# Redesigning an antibody against a Geobacter lipocalin-like protein

The target is a lipocalin-like domain-containing protein from an unclassified Geobacter.

Target sequence: MKRSLCLITIFMLIAIGCSKPETRLIGKWKSPTVQGFVAEFNKDNTGFTSTVVPGHAGKIAAEMNKLPFKWTISKDGKIKINEDKAEYFGKLAGNTLELEVNGATVVLEKAK

Starting antibody Fv, with heavy (HC) and light (LC) chains each numbered sequentially: VH: EVQLLESGGGLVQPGGSLRLSCAASGFTLKDYIMSWVRQAPGKGLEWVSAINRDGSTTYYADSVKGRFTISRDNSKNTLYLQMNSLRAEDTAVYYCARLIMIGSIYIDLWGRGTLVTVSS VL: QSVLTQPPSVSAAPGQKVTISCSGSSSNIGSHEVSWYQQLPGTAPKLLIYDNNKRPSGIPDRFSGSKSGTSATLGITGLQTGDEADYYCGTFDDSLNSLVFGGGTKLTVL

Predicted structure:
């Protein structure tokens, strides 16, 4: 593994700032305002959204409520999502993801 | 008016196959998780299978796993159940069902049912 | 042999009240919301109660539901002859990873 200055600062200070937008997008996101709304973006440019209230229905409800999509992201953080025949847009700004769904903006934050 | 209408039931010998169809009207099928529930004559209700909105995730009861296949064609607003290797125990009225799974799990719309009889 | 136990039958006179019990365990009613279904003779089931105590549009308020611990109860007041039906409770069971239904209760209005 290369031990560049950027990698050293990741361990110590700000190495995350060297990441490309798609690296920052990949992972799990949850809405602090739309209860139970989550989105996951995978390395292979797939992902899903789901709405499941935590502490309710078991594993089957979580799987059954997934809506799969495919995505791309531009260098300026603009996101295009294709879900079935519908096309949605979003924007990655820092640690915040904004998705435009049915004329409304849903704000998400990175989940661990 | 919203409704579900099943078809494809009938008499079949053990080991045979049938394909059930369920036509949805008054609503858009692709927006809903769908299910099949069966009721043996004079008996209660058994959850058989379920399928998510785009068909990518399915559920089957252990009693039918490996023999039954649920599918959907959202462009035709239709749900299907392919039933293979049928047994006498599969004799039942089969209901197409609209399944709600946001937190709790329940059926908010039932079809009229179609009778499947497995007998020699 | 359902994991949810209901009495096989109940009866009462027109205008009276009846309750139908549904007994389960911590893996089902103790952890999940209960629904109730009415099946009139020769017809498909119909949703009567969801989320323990909520009525869908079109279900009169003389039908009520409740849940306590691992048991649920359907209440019907002002009984009518048209209420003669089989009644099923339903909920999710974590151990079976399945929606489960009670064995059903036949209501007779005398």
């Amino acid at each position: 593994m290369k031990r560049s200055l950027c990698l050293i600062t990741i361990f110590m200070l700000i190495a995350i700032g060297c990441s490309k937008p798609e690296t920052r997008l990949i992972g799990k996101w949850k809405s602090p305002t739309v209860q139970g709304f989550v989105a996951e973006f995978n390395k292979d440019n797939t992902g899903f959204t789901s709405t499941v209230v935590p502490g309710h229905a078991g594993k089957i409800a979580a799987e059954m409520n997934k809506l799969p999509f495919k995505w791309t992201i531009s260098k300026d953080g603009k996101i295009k999502i294709n879900e079935d025949k519908a096309e949605y847009f979003g924007k990655l700004a820092g640690n915040t993801l904004e998705l435009e769904v049915n004329g409304a903006t849903v704000v998400l934050e990175k989940a661990k | 008016e919203v409704q579900l209408l099943e078809s494809g039931g009938g008499l079949v010998q053990p080991g045979g196959s049938l394909r059930l169809s369920c036509a949805a009207s008054g609503f858009t099928l692709k927006d809903y998780i769908m299910s099949w529930v069966r009721q043996a004559p004079g008996k209660g209700l058994e959850w058989v299978s379920a399928i998510n909105r785009d068909g990518s995730t399915t559920y089957y009861a252990d009693s039918v796993k490996g023999r039954f296949t649920i599918s959907r064609d959202n462009s035709k607003n239709t749900l299907y159940l392919q039933m293979n290797s049928l047994r006498a125990e599969d004799t039942a009225v089969y209901y197409c069902a609209r399944l709600i799974m946001i937190g709790s799990i329940y059926i908010d719309l039932w079809g009229r049912g179609t009778l499947v009889t497995v007998s020699s | 042999q359902s994991v949810l136990t209901q009495p096989p039958s109940v009866s009462a006179a027109p205008g009276q009240k009846v309750t139908i019990s549904c007994s389960g365990s911590s893996s089902n009613i103790g952890s999940h919301e209960v629904s109730w279904y009415q099946q009139l003779p020769g017809t498909a089931p119909k949703l009567l109660i969801y989320d323990n105590n909520k009525r869908p549009s079109g279900i009169p308020d003389r039908f009520s539901g409740s849940k306590s611990g691992t048991s649920a109860t359907l209440g019907i007041t002002g009984l009518q002859t048209g209420d003669e039906a089989d009644y099923y409770c339903g909920t999710f069971d974590d151990s079976l990873n399945s929606l489960v239904f009670g064995g059903g209760t036949k209501l007779t209005v005398l």

All structures and effects here are computed, from comparisons of predicted interfaces, and none is measured.

## The heavy chain around target Met64

The first design makes the change HC I33W in CDR-H1, where Ile33 rests against target Met64. Predicted binding is weaker, so the starting antibody remains the working design. The variant has no reliable placement on the target, perhaps because tryptophan is too bulky for this spot.

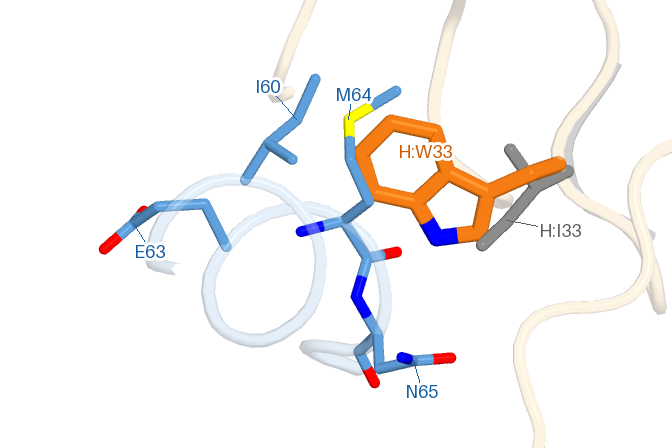
HC I33W overlaid on the earlier pose near target Ile60 and Met64, with the old side chain gray, the new one orange and target residues blue. Dashes in these pictures mark polar contacts in a single prediction; the discussion ignores those that don't recur across predictions.

Next is HC M101R in CDR-H3. Met101 lies against target Ile60 and Met64 and shares a backbone hydrogen bond with Asn65. The change is predicted to be harmful and is dropped. No dependable pose emerges, and a likely cause is the cost of burying a charge among nonpolar side chains.

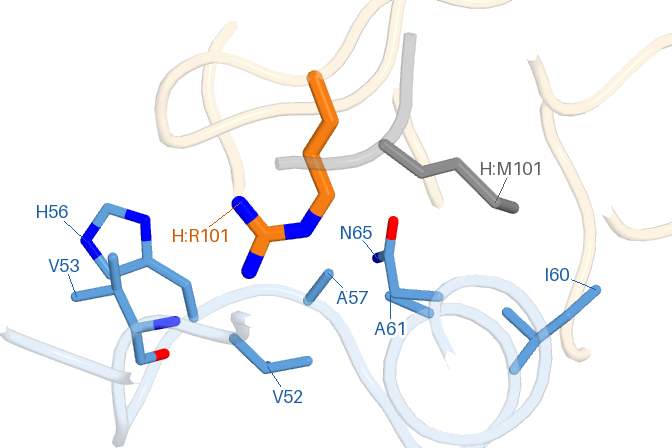
HC M101R overlaid on the earlier pose, near target Ile60, Ala61 and Asn65.

HC A50M lengthens a CDR-H2 residue that only grazes target Met64. The modelled interface improves, and this becomes the working design. Met50 now packs against Met64, as does HC Tyr59. A flexible, nonpolar side chain probably fills space that alanine leaves empty.

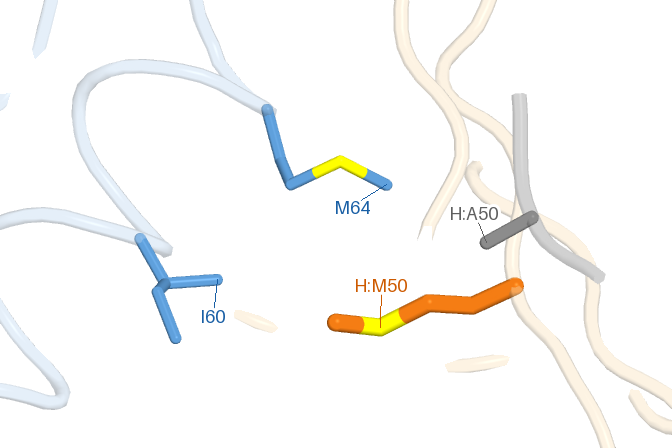
HC A50M beside target Ile60 and Met64.

## Across CDR-H2, CDR-H3 and CDR-L3

HC R53W + HC Y59T + LC D94Y replaces an arginine lying on target Leu67, a tyrosine covering Ile60 and Met64, and an aspartate against His56. Predicted binding is much weaker, and the set is discarded. The complex has no trustworthy pose. Added bulk at HC 53 or LC 94 could be responsible, as could the lost ring at HC 59.

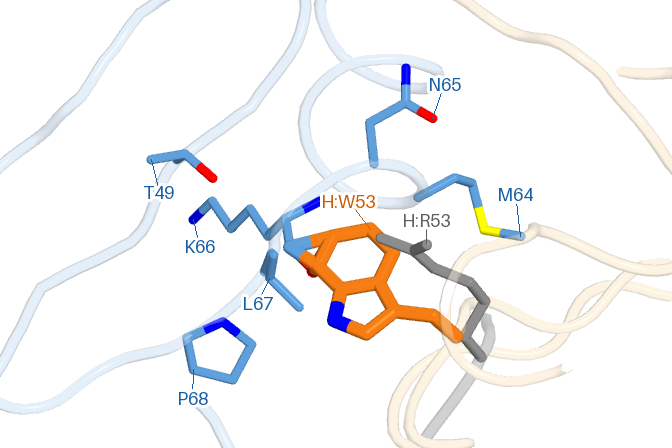
HC R53W among target Met64, Asn65, Leu67 and Pro68.

HC Y59W + HC M101G + LC F92Y also alters Tyr59, along with Met101, now on target Ala61 and Met64, and Phe92, on Ala57 and Ile60. The modelled interface deteriorates sharply, so the working design stands. Again the pose is uncertain. All these residues meet the same target helix, and reshaping them together may spoil the fit, though no one change can be blamed.

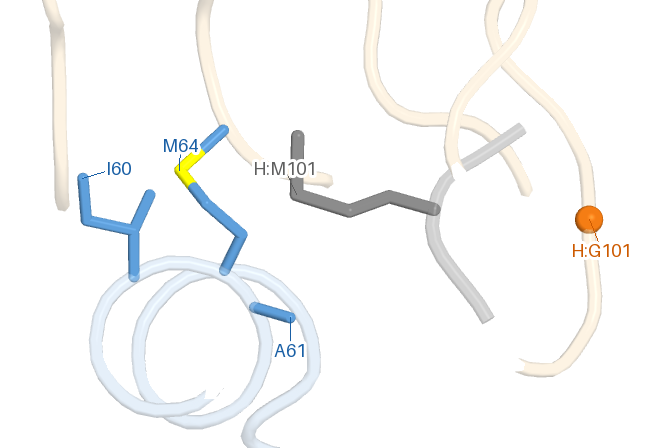
HC M101G overlaid on the earlier pose, near target Ile60, Ala61 and Met64.

LC N97A trims a CDR-L3 asparagine that brushes target His56 and Ile60. It is predicted to be harmless but offers no gain, and Asn97 stays. Alanine still skims Ile60, which suggests the amide contributes little at this stage.

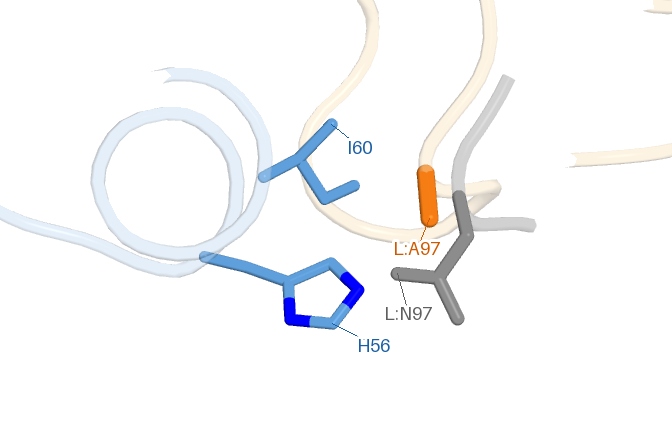
LC N97A beside target His56 and Ile60.

## Position 52 and the surrounding loops

HC N52G removes a CDR-H2 side chain that packs on target Met64. Predicted binding is much stronger, and the change joins the working design.

Gly52 itself hardly touches Met64, but its neighbor HC Arg53 gains a backbone-to-backbone hydrogen bond with that residue and packs against Asn65. LC Asp94 also gains a backbone hydrogen bond to target His56. Meanwhile HC Met101 loses its packing on Met64, and LC His32 loosens from Ala57. Glycine's small size and backbone freedom probably let the loop settle closer to the helix.

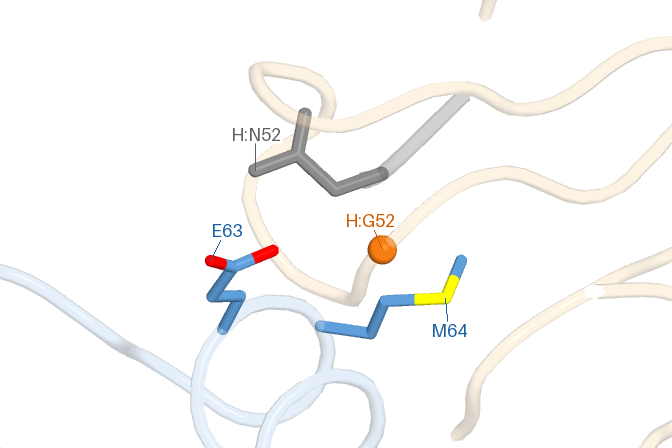
HC N52G beside target Glu63 and Met64.

The next design is HC R53K + HC G103K + LC D94N. Arg53 hydrogen-bonds to target Met64 and Asn65 and lies on Leu67, Gly103 grazes Val53, and Asp94 engages His56. Predicted binding is about the same, and none of the changes is kept.

Lys53 preserves the backbone bond and packing, Lys103 finds no steady partner, and Asn94 touches His56 without the hydrogen bond. HC Met101 regains Met64, while HC Ile33 loses a contact with Asn65. Lysine seems a reasonable substitute for arginine, although gains and losses may cancel.

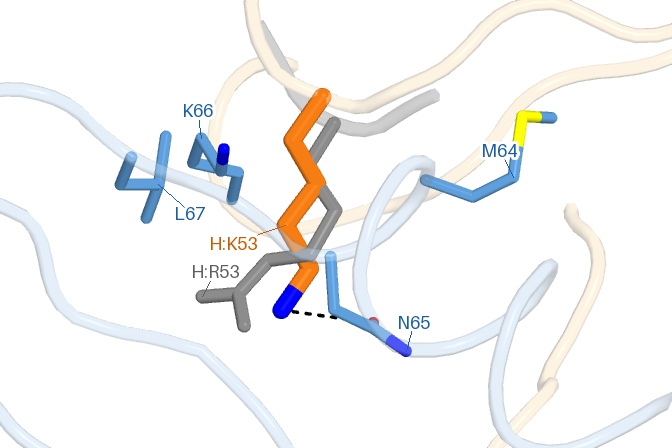
HC R53K near target Met64, Asn65 and Leu67.

## Polar groups beside target His56 and Glu63

LC N97D puts a charge on a residue that now hydrogen-bonds to target His56 and packs on Ile60. The modelled interface is essentially unchanged, so the working design keeps asparagine. Aspartate makes the same contacts, as suits a side chain of similar shape that can also accept a hydrogen bond.

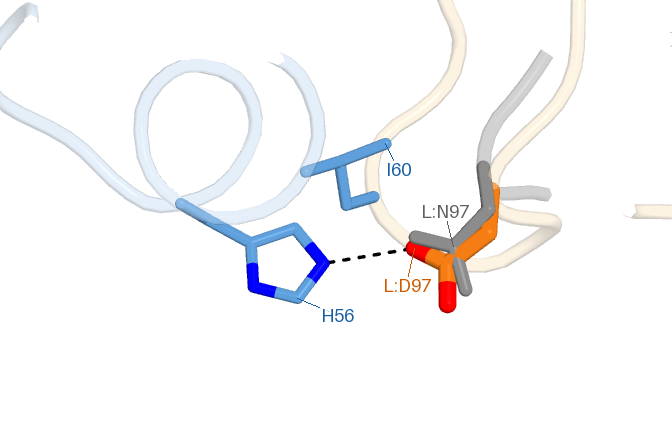
LC N97D beside target His56 and Ile60.

HC Y59F removes the hydroxyl from a tyrosine that covers target Ile60 and Met64 and hydrogen-bonds to Glu63. This is predicted to be harmless, with no benefit, and Tyr59 stays. Phenylalanine loses the hydrogen bond but keeps the packing, so the ring appears to be the useful part.

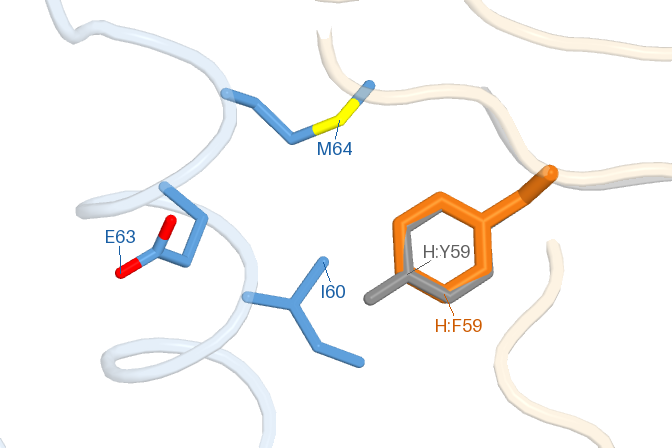
HC Y59F among target Ile60, Glu63 and Met64.

## CDR-H2 from target Met64 to Pro68

HC T57W enlarges a threonine that sits against target Met64. Predicted binding is far weaker, and the change is set aside. The antibody no longer has a reliable pose. As at HC 33, there may simply be no room for an indole ring.

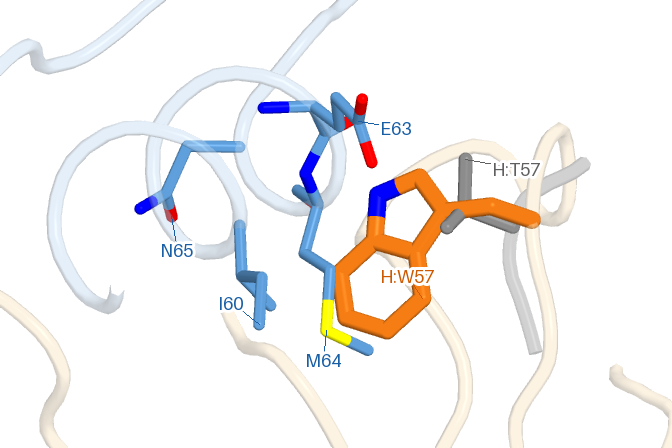
HC T57W overlaid on the earlier pose, near target Glu63 and Met64.

HC D54L swaps an aspartate resting on target Pro68 for a nonpolar residue. The modelled interface deteriorates markedly, and Asp54 is retained. Leucine still packs on Pro68, so the contacts do not explain the loss. This part of the loop may prefer a small polar side chain.

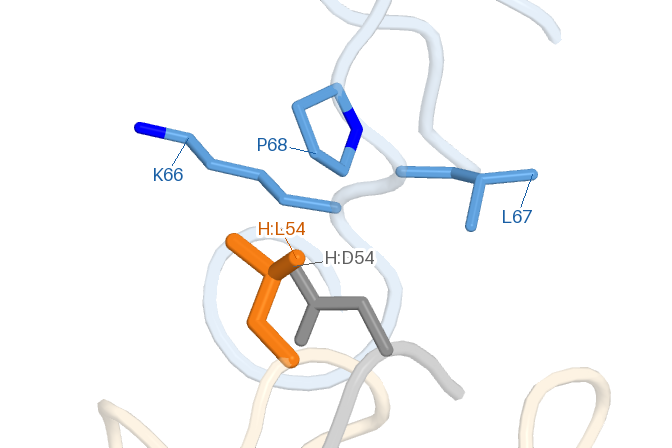
HC D54L near target Lys66, Leu67 and Pro68.

HC D54S + LC H32N + LC N97D revisits the aspartate on target Pro68 and the asparagine on His56 and Ile60, and replaces a CDR-L1 histidine that just reaches Ala57. Together they are predicted to be helpful, and all enter the working design.

Each new residue keeps its predecessor's contacts, while HC Lys30 in CDR-H1 now reaches target Leu67 and Glu83. That added contact may explain the gain. LC N97D was neutral alone, which points toward the other changes or the combination, but neither of those changes is tested by itself.

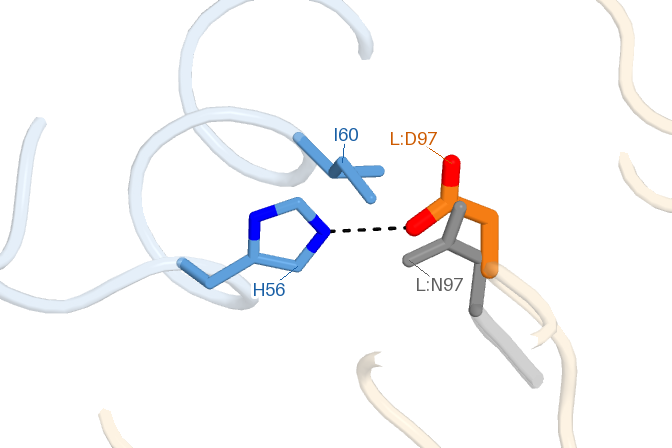
LC N97D, one of this design's changes, beside target His56 and Ile60.

HC R53V shortens the arginine that shares a backbone hydrogen bond with target Met64 and packs on Asn65 and Leu67. Predicted binding is weaker, so Arg53 remains. Valine preserves those contacts, but HC Lys30 loses Leu67 and Glu83. A long side chain such as arginine or lysine may support this edge better than a short, branched one.

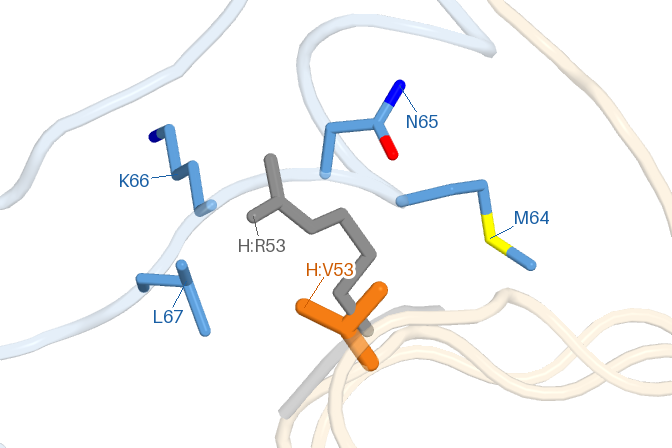
HC R53V near target Met64, Asn65 and Leu67.

HC G52H puts a ring where glycine only skims target Met64. The change is predicted to be very harmful and is not adopted. No convincing pose remains. With glycine ahead of both asparagine and histidine, the likely lesson is that a side chain here obstructs the loop's close approach.

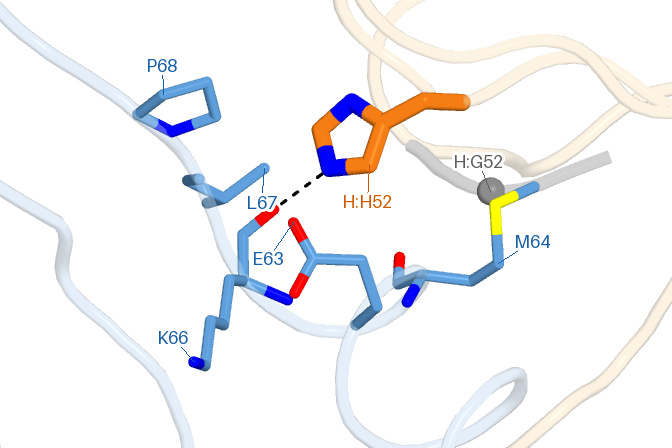
HC G52H near target Glu63, Met64 and Lys66.

## The whole interface

The best design carries HC A50M + HC N52G + HC D54S + LC H32N + LC N97D. Its predicted binding is much stronger than that of the starting antibody, and its interface is modelled with confidence.

Final sequence: VH: EVQLLESGGGLVQPGGSLRLSCAASGFTLKDYIMSWVRQAPGKGLEWVSMIGRSGSTTYYADSVKGRFTISRDNSKNTLYLQMNSLRAEDTAVYYCARLIMIGSIYIDLWGRGTLVTVSS VL: QSVLTQPPSVSAAPGQKVTISCSGSSSNIGSNEVSWYQQLPGTAPKLLIYDNNKRPSGIPDRFSGSKSGTSATLGITGLQTGDEADYYCGTFDDSLDSLVFGGGTKLTVL

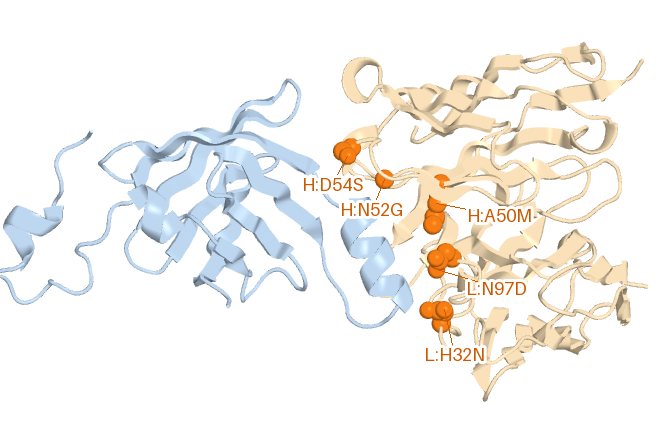
The final complex, with the target pale blue, the antibody pale orange and side chains that differ from the start shown as orange spheres.

The predictions favor a close, largely nonpolar fit around target Ile60 and Met64. HC Ile33, Met50, Thr57 and Tyr59 surround Met64, while HC Tyr59, HC Met101 and LC Phe92 cover Ile60. Methionine suits HC 50 and 101, and either tyrosine or phenylalanine serves at HC 59. Glycine is preferred at HC 52, apparently allowing the backbone of HC Arg53 to bond with target Met64.

Toward the edges, the models favor polar residues: a long, basic one at HC 53 and a small one at HC 54. In the final model, HC Lys30 forms a salt bridge with target Glu83, though it is never varied. LC Asp94 and Asp97 hydrogen-bond to target His56, and asparagine does about as well at LC 97.

The predictions argue against tryptophan at HC 33 or 57, arginine at HC 101, valine at HC 53, leucine at HC 54, and filling the space that glycine leaves at HC 52.